# Substitutions in a nanobody against an HTH merR-type domain-containing protein

The target was an HTH merR-type domain-containing protein from Bacillota.

Target sequence: MLTIREVTELTGIAASTLRYYEKEGLLPHVKRNETGKRLYDDEDLSWIHFVTALRATGMPIAQIQKYVYLYKEGDSTIAERKMMMLHHKKEIEKSIRELYFNLDKINYKLALYDVLESQIERTNIKI

Starting nanobody, numbered sequentially along the chain: QVKLEESGGGSVQTGGSLRLTCAASGRPNSLITMGWFRQAPGKEREFVSGIGRSGSRTGYADSVKGRFTISRDNAKNTVDLQMNSLKPEDTAIYYCAALQWYVKDWLPELFGYWGQGTQVTVSS

Predicted structure:
Amino acid sequence: MLTIREVTELTGIAASTLRYYEKEGLLPHVKRNETGKRLYDDEDLSWIHFVTALRATGMPIAQIQKYVYLYKEGDSTIAERKMMMLHHKKEIEKSIRELYFNLDKINYKLALYDVLESQIERTNIKI
Amino acid sequence: QVKLEESGGGSVQTGGSLRLTCAASGRPNSLITMGWFRQAPGKEREFVSGIGRSGSRTGYADSVKGRFTISRDNAKNTVDLQMNSLKPEDTAIYYCAALQWYVKDWLPELFGYWGQGTQVTVSS
Repeated sequence: MLTIREVTELTGIAASTLRYYEKEGLLPHVKRNETGKRLYDDEDLSWIHFVTALRATGMPIAQIQKYVYLYKEGDSTIAERKMMMLHHKKEIEKSIRELYFNLDKINYKLALYDVLESQIERTNIKI
Repeated sequence: QVKLEESGGGSVQTGGSLRLTCAASGRPNSLITMGWFRQAPGKEREFVSGIGRSGSRTGYADSVKGRFTISRDNAKNTVDLQMNSLKPEDTAIYYCAALQWYVKDWLPELFGYWGQGTQVTVSS
């Protein structure tokens, strides 16, 4: 079991973010010791990374809360949870395609600057 | 991209010891579950030992309990398997495996990342 400090050191995720996740009901299994300190196991670490990935890929908090609610209902909701993940997968794939198009613009700029640097070198420009 | 690289394999006599190391690179902080599997010639890949990231969970196949010890160094992103009292039956290719998720059962089908394997040979 890990403390919140140990989780932040291990994952790089801020303690305030972890408290926010718990407050919003996004971490279904977080426990506390006798003094009220939060304790995290490997399942909690999986949930922390998963929620962080869903947020980073644009899933709204309300949808993440719905997923956690369905998870807590048990095996009867597996099909619905799978459909949520299939839909989100498609949204991520769309975002990847958009990023590739934007990367091409950056690659053009880099190629242009390689040419311009070579021209400056050949002309021996003094500043 | 996560990469797993095994080292420490080799040949020993019955009763000997070897220490295997798996080094993780790429995105190693995302790896919750790591473990060792092995495959002898003509046999299916089988679970040897597994370890979680939080330090509180380890697992061993019945055939290696008491002889093998798994350990994890999160700072170095390594998992070690200390293999003592080796037997000819331990002869196999040993694979490091990892997953970004907690698993209840150490099933090879659930692991998403695999090393290339390292040969362990135990002679009579």

All structures and changes in binding were predicted by computation rather than measured.

## Trial 1: I32Y and W101M

The predicted effect of I32Y with W101M was weaker binding than in the starting design, which served as the reference. I32 in CDR1 had rested against target D42, L45 and H49, and W101 in CDR3 against target S46 and F50. The variant could not be placed reliably, and the two effects could not be separated.

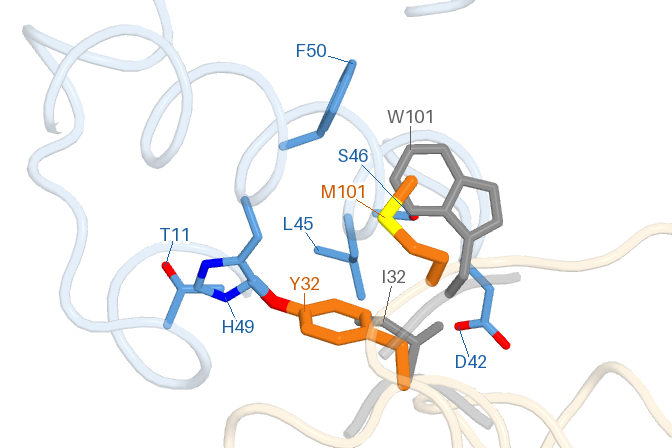
I32Y and W101M near target D42, L45, H49 and F50, with old side chains gray, new ones orange and target residues blue. Here and below, any dashes link polar atoms that lie close in one sampled model; some don't hold up in repeat predictions, and the text doesn't count them.

## Trial 2: Y102K

As a result of Y102K, computed affinity decreased sharply. The CDR3 tyrosine had lain against target D42 and E43, its backbone hydrogen-bonded to target S46. No dependable pose emerged for lysine, but the result suggested that a complementary charge could not replace the ring.

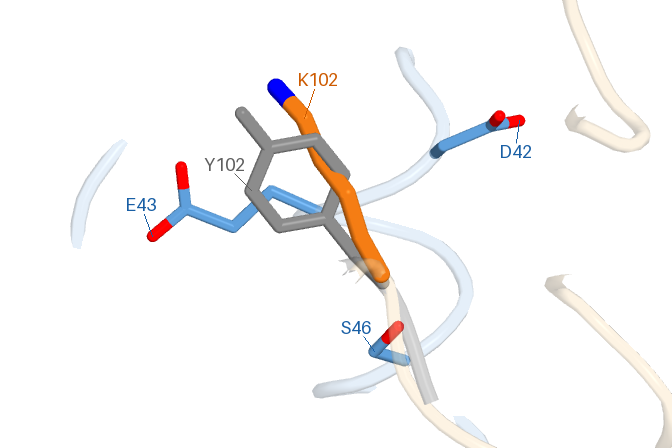
Y102K with target D42, E43 and S46.

## Trial 3: I32K and S54L

In the I32K/S54L variant, modelled recognition was much poorer. The pair put a charge where I32 had met target L45 and removed the CDR2 hydroxyl that had bonded to target D42. The binding geometry was uncertain, and either substitution could have been responsible.

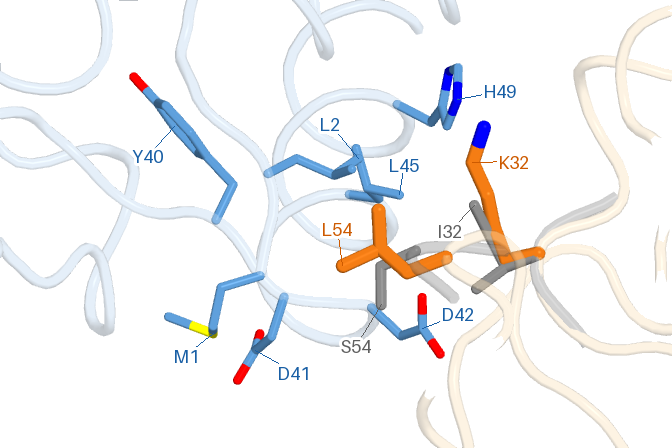
I32K and S54L, superimposed on the reference pose, with target L2, D42, L45 and H49.

## Trial 4: R53H

R53H was predicted to leave the interaction about as strong as before, and was not kept. Histidine preserved this CDR2 position's contact with target L10 and backbone bond to target D42, and added target L45. Losses elsewhere may have offset that gain: I32 left target H49, and S54 lost target L2 and its side-chain bond to target D42.

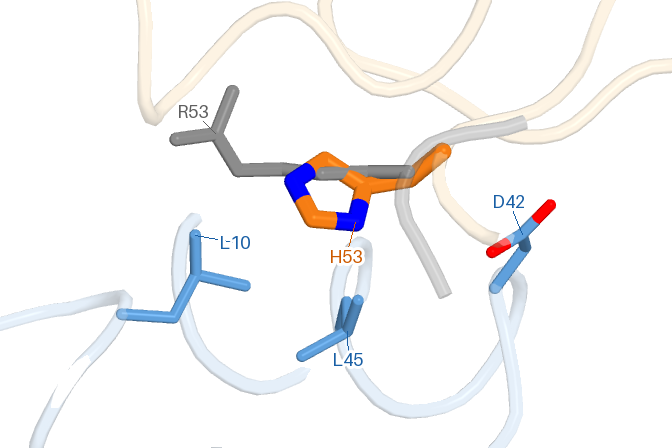
R53H with target L10, D42 and L45.

## Trial 5: Y102F

The expected effect of Y102F was neither stronger nor weaker binding. Phenylalanine reproduced the packing against target D42 and E43 and the backbone bond to target S46, implying that the hydroxyl contributed little. The reference retained tyrosine.

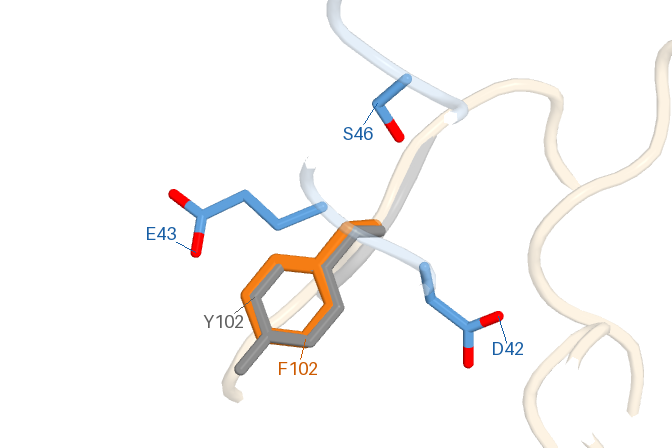
Y102F with target D42, E43 and S46.

## Trial 6: P28T and W101F

With P28T and W101F, predicted affinity increased, and the variant became the reference. Position 28 in CDR1 made no persistent contact before or after, while F101 kept target F50 but released target S46. Binder I32 shifted from target H49 to S46, S30 reached target H49, and R53 reached target L45. The smaller ring may have let the loops settle differently, although a contribution from T28 could not be excluded.

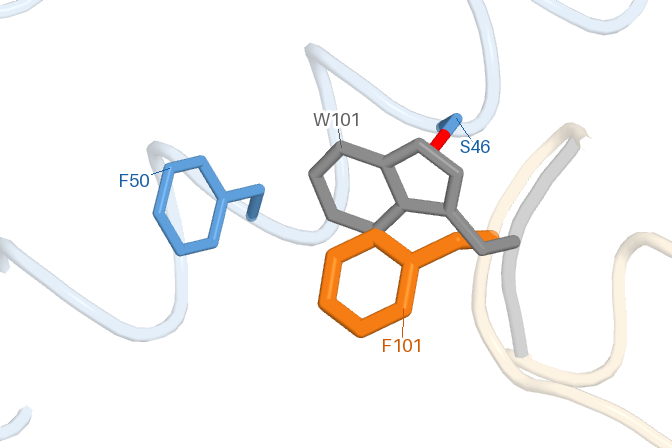
W101F with target S46 and F50.

## Trial 7: G52T

In the G52T variant, computed recognition was better, and the substitution was carried forward. Glycine in CDR2 had only grazed target D42, whereas threonine packed against it and formed a hydrogen bond. Supplying a donor to the carboxylate apparently outweighed the loss of R53's backbone bond to target D42, its contact with target L45, and framework N74's contact with target L10.

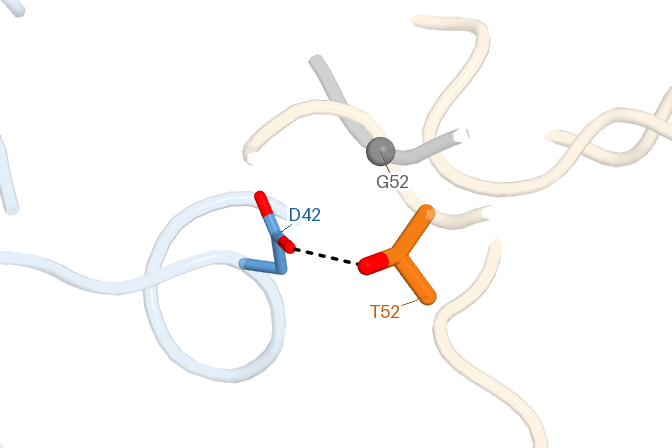
G52T with target D42.

## Trial 8: Q100L and F101H

Together, Q100L and F101H weakened the modelled interaction. Position 100 in CDR3 only skimmed target S46 with either side chain, while histidine at 101 lost the contact with target F50. A smaller, more polar ring may have suited that hydrophobic partner less, though its effect was not isolated.

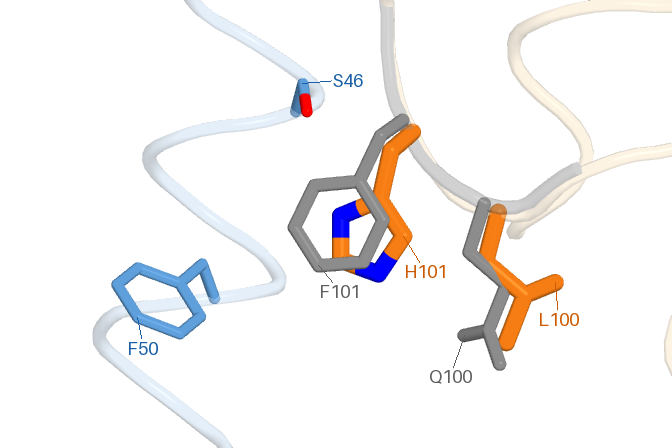
Q100L and F101H with target S46 and F50.

## Trial 9: F101R

The predicted effect of F101R was much weaker binding. Arginine still met target F50 and added a hydrogen bond to target S46, while binder S56 gained one to target D42. These contacts did not explain the decline, though replacing a nonpolar ring with a charge may have carried a desolvation cost.

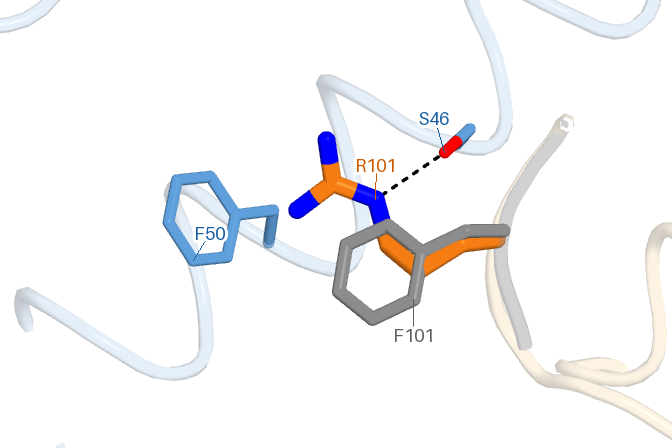
F101R with target S46 and F50.

## Trial 10: F101I

As a result of F101I, expected affinity fell steeply. Isoleucine lost target F50 and merely brushed target S46. Hydrophobicity alone thus seemed insufficient, probably because the branched side chain lacked the reach and flat face of phenylalanine.

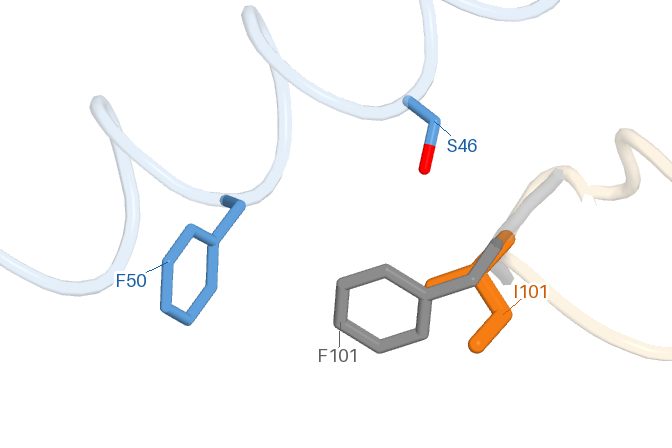
F101I with target S46 and F50.

## Trial 11: F101W and Y102F

In the F101W/Y102F variant, predicted recognition was poorer. Tryptophan touched target S46 as well as F50, F102 kept the tyrosine's contacts, and binder S56 bonded to target D42, so no lost contact accounted for the result. Because Y102F had been neutral in an earlier background, tryptophan was the likelier cause.

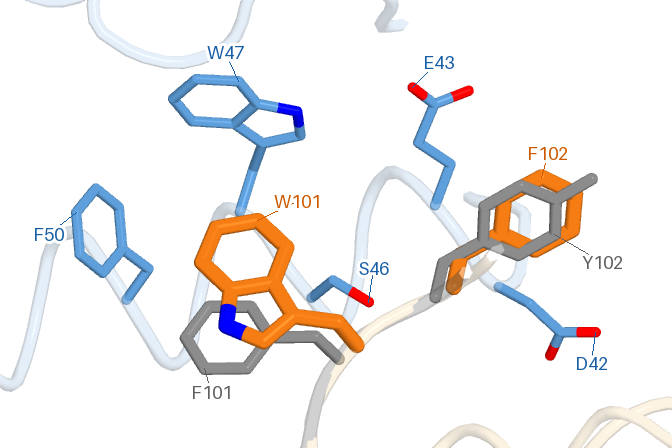
F101W and Y102F with target D42, E43, S46, W47 and F50.

## Trial 12: S54W

S54W greatly weakened the computed interaction. Tryptophan kept the backbone bond to target D42 but traded serine's side-chain bond for packing against target L2, L10 and D42. Binder S56 gained bonds to target D42, while R53 lost target L10, suggesting that the bulky indole displaced its neighbour.

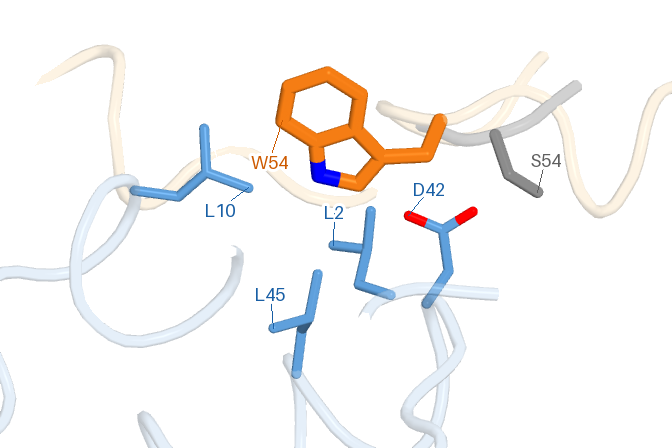
S54W with target L2, L10, D42 and L45.

## Trial 13: G55S and F101Y

The expected effect of G55S with F101Y was weaker binding. Position 55 in CDR2 lost its marginal contact with target D42, Y101 stayed against target F50, and I32 left target S46. Either an added hydroxyl beside a nonpolar partner or the loss of glycine's flexibility could have been the cause.

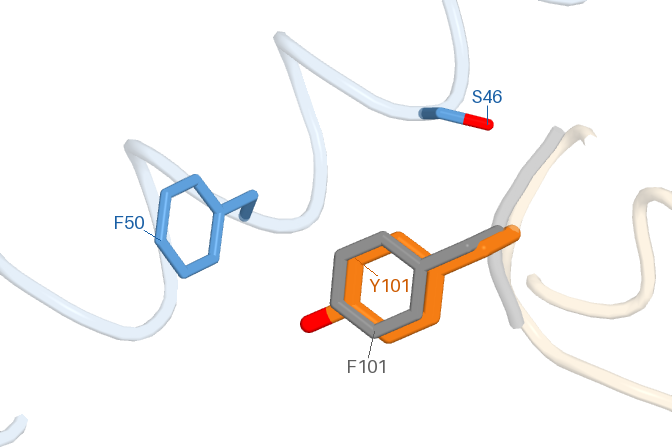
F101Y with target S46 and F50.

## Trial 14: S30P and Y102N

With S30P and Y102N, modelled affinity dropped sharply. Proline in CDR1 kept target H49 and added target L10. Asparagine retained the contacts with target D42 and S46 but replaced packing against target E43 with a hydrogen bond, while target S46 exchanged binder I32 for F101. Loss of the ring at 102 was a plausible cause, as with Y102K, although proline may also have constrained its loop.

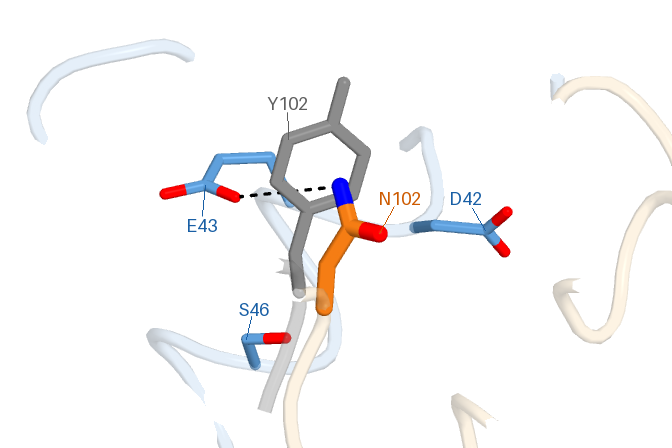
Y102N with target D42, E43 and S46.

## Trial 15: S54L

In the S54L variant, predicted recognition was better, and it became the reference. Leucine gave up serine's side-chain bond to target D42, kept the backbone bond, and nestled among target L2, D41, D42 and L45. Target D42 lost contact with I32 but gained bonds from the R53 backbone and the S56 backbone and side chain. Leucine probably filled a partly hydrophobic patch while its neighbours satisfied the aspartate. In hindsight, trial 3 may have reflected I32K or the different background.

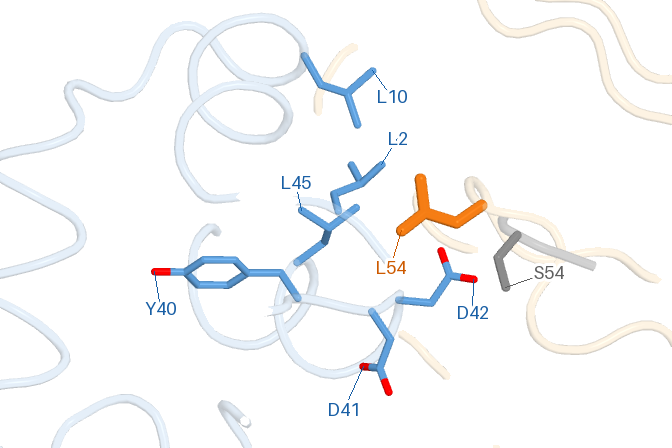
S54L with target L2, D41, D42 and L45.

## Trial 16: I32Y

I32Y was predicted to weaken the interaction severely. Tyrosine kept isoleucine's contacts with target L45 and S46, packed against target D42, and hydrogen-bonded to its side chain and to the target backbone at D42 and E43. The added contacts did not explain the loss; crowding by the larger side chain was one possibility.

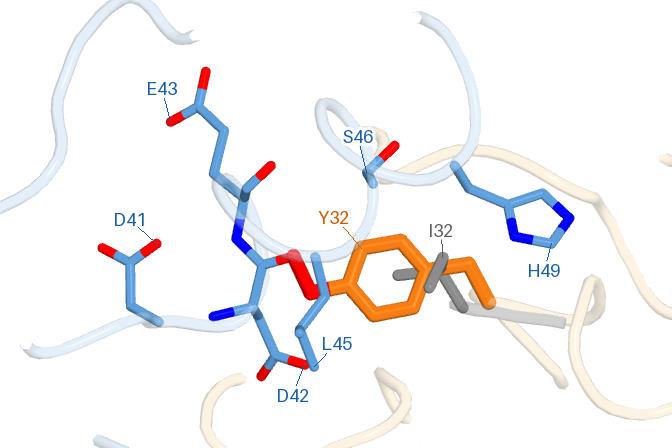
I32Y with target D42, E43, L45 and S46.

## Trial 17: S30I and T52H

The computed effect of S30I with T52H was weaker binding. Position 30 largely withdrew from target H49. Histidine at 52 still lay against target D42, which I32 also reached, but lacked threonine's hydrogen bond. Either loss could have mattered.

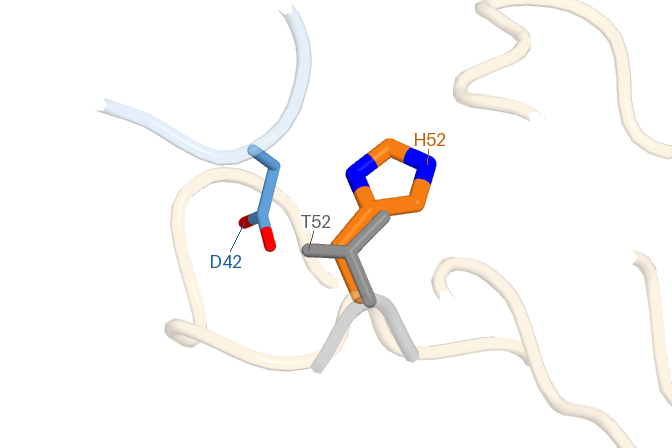
T52H with target D42.

## Trial 18: S30T and L54W

As a result of S30T and L54W, predicted affinity decreased greatly. Threonine maintained the contact with target H49, whereas tryptophan exchanged target D41 for L10, which binder R53 again lost. The resemblance to trial 12 pointed to excess bulk at 54, although S30T was not tested alone.

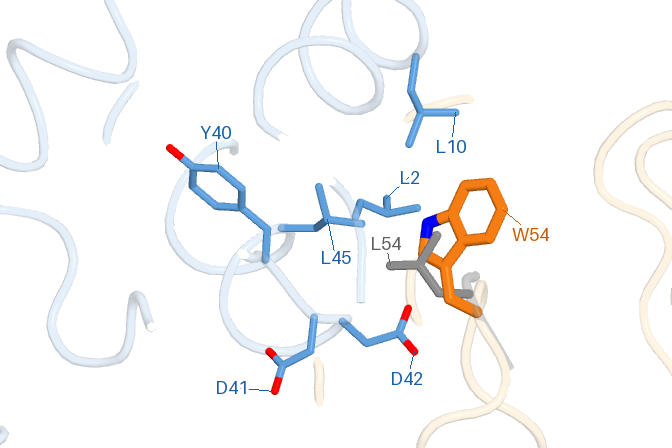
L54W with target L2, L10, D41, D42 and L45.

## Final design: P28T, G52T, S54L and W101F

The best design was the reference from trial 15. Its interface was modelled with confidence, and it was predicted to bind far better than the starting nanobody.

Final sequence: QVKLEESGGGSVQTGGSLRLTCAASGRTNSLITMGWFRQAPGKEREFVSGITRLGSRTGYADSVKGRFTISRDNAKNTVDLQMNSLKPEDTAIYYCAALQFYVKDWLPELFGYWGQGTQVTVSS

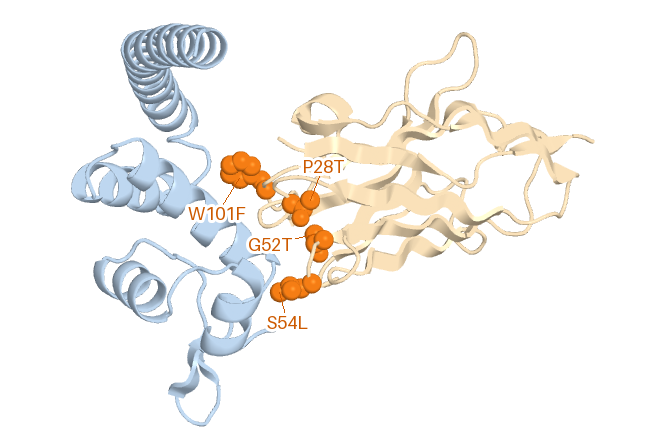
The final complex, with the target pale blue, the binder pale orange and side chains differing from the start as orange spheres.

The predictions favored a binder that surrounded target D42 with CDR2 hydrogen bonds, from small hydroxyl side chains at 52 and 56 and the backbone at 53, 54 and 56. Around these they favored moderately sized aliphatic residues: leucine at 54 against target L2 and L45, and isoleucine at 32 against target L45 and S46. Binder N29 and S30 met target H49, and position 53 accepted arginine or histidine beside target L10. In CDR3, phenylalanine was preferred at 101 against target F50, with tyrosine or phenylalanine at 102 over target D42 and E43.

The predictions argued against tryptophan at 54, tyrosine at 32, arginine or isoleucine at 101, and removing the ring at 102. Several of these added contacts yet lowered computed affinity, so side-chain size and shape appeared to be better guides than extra contacts alone.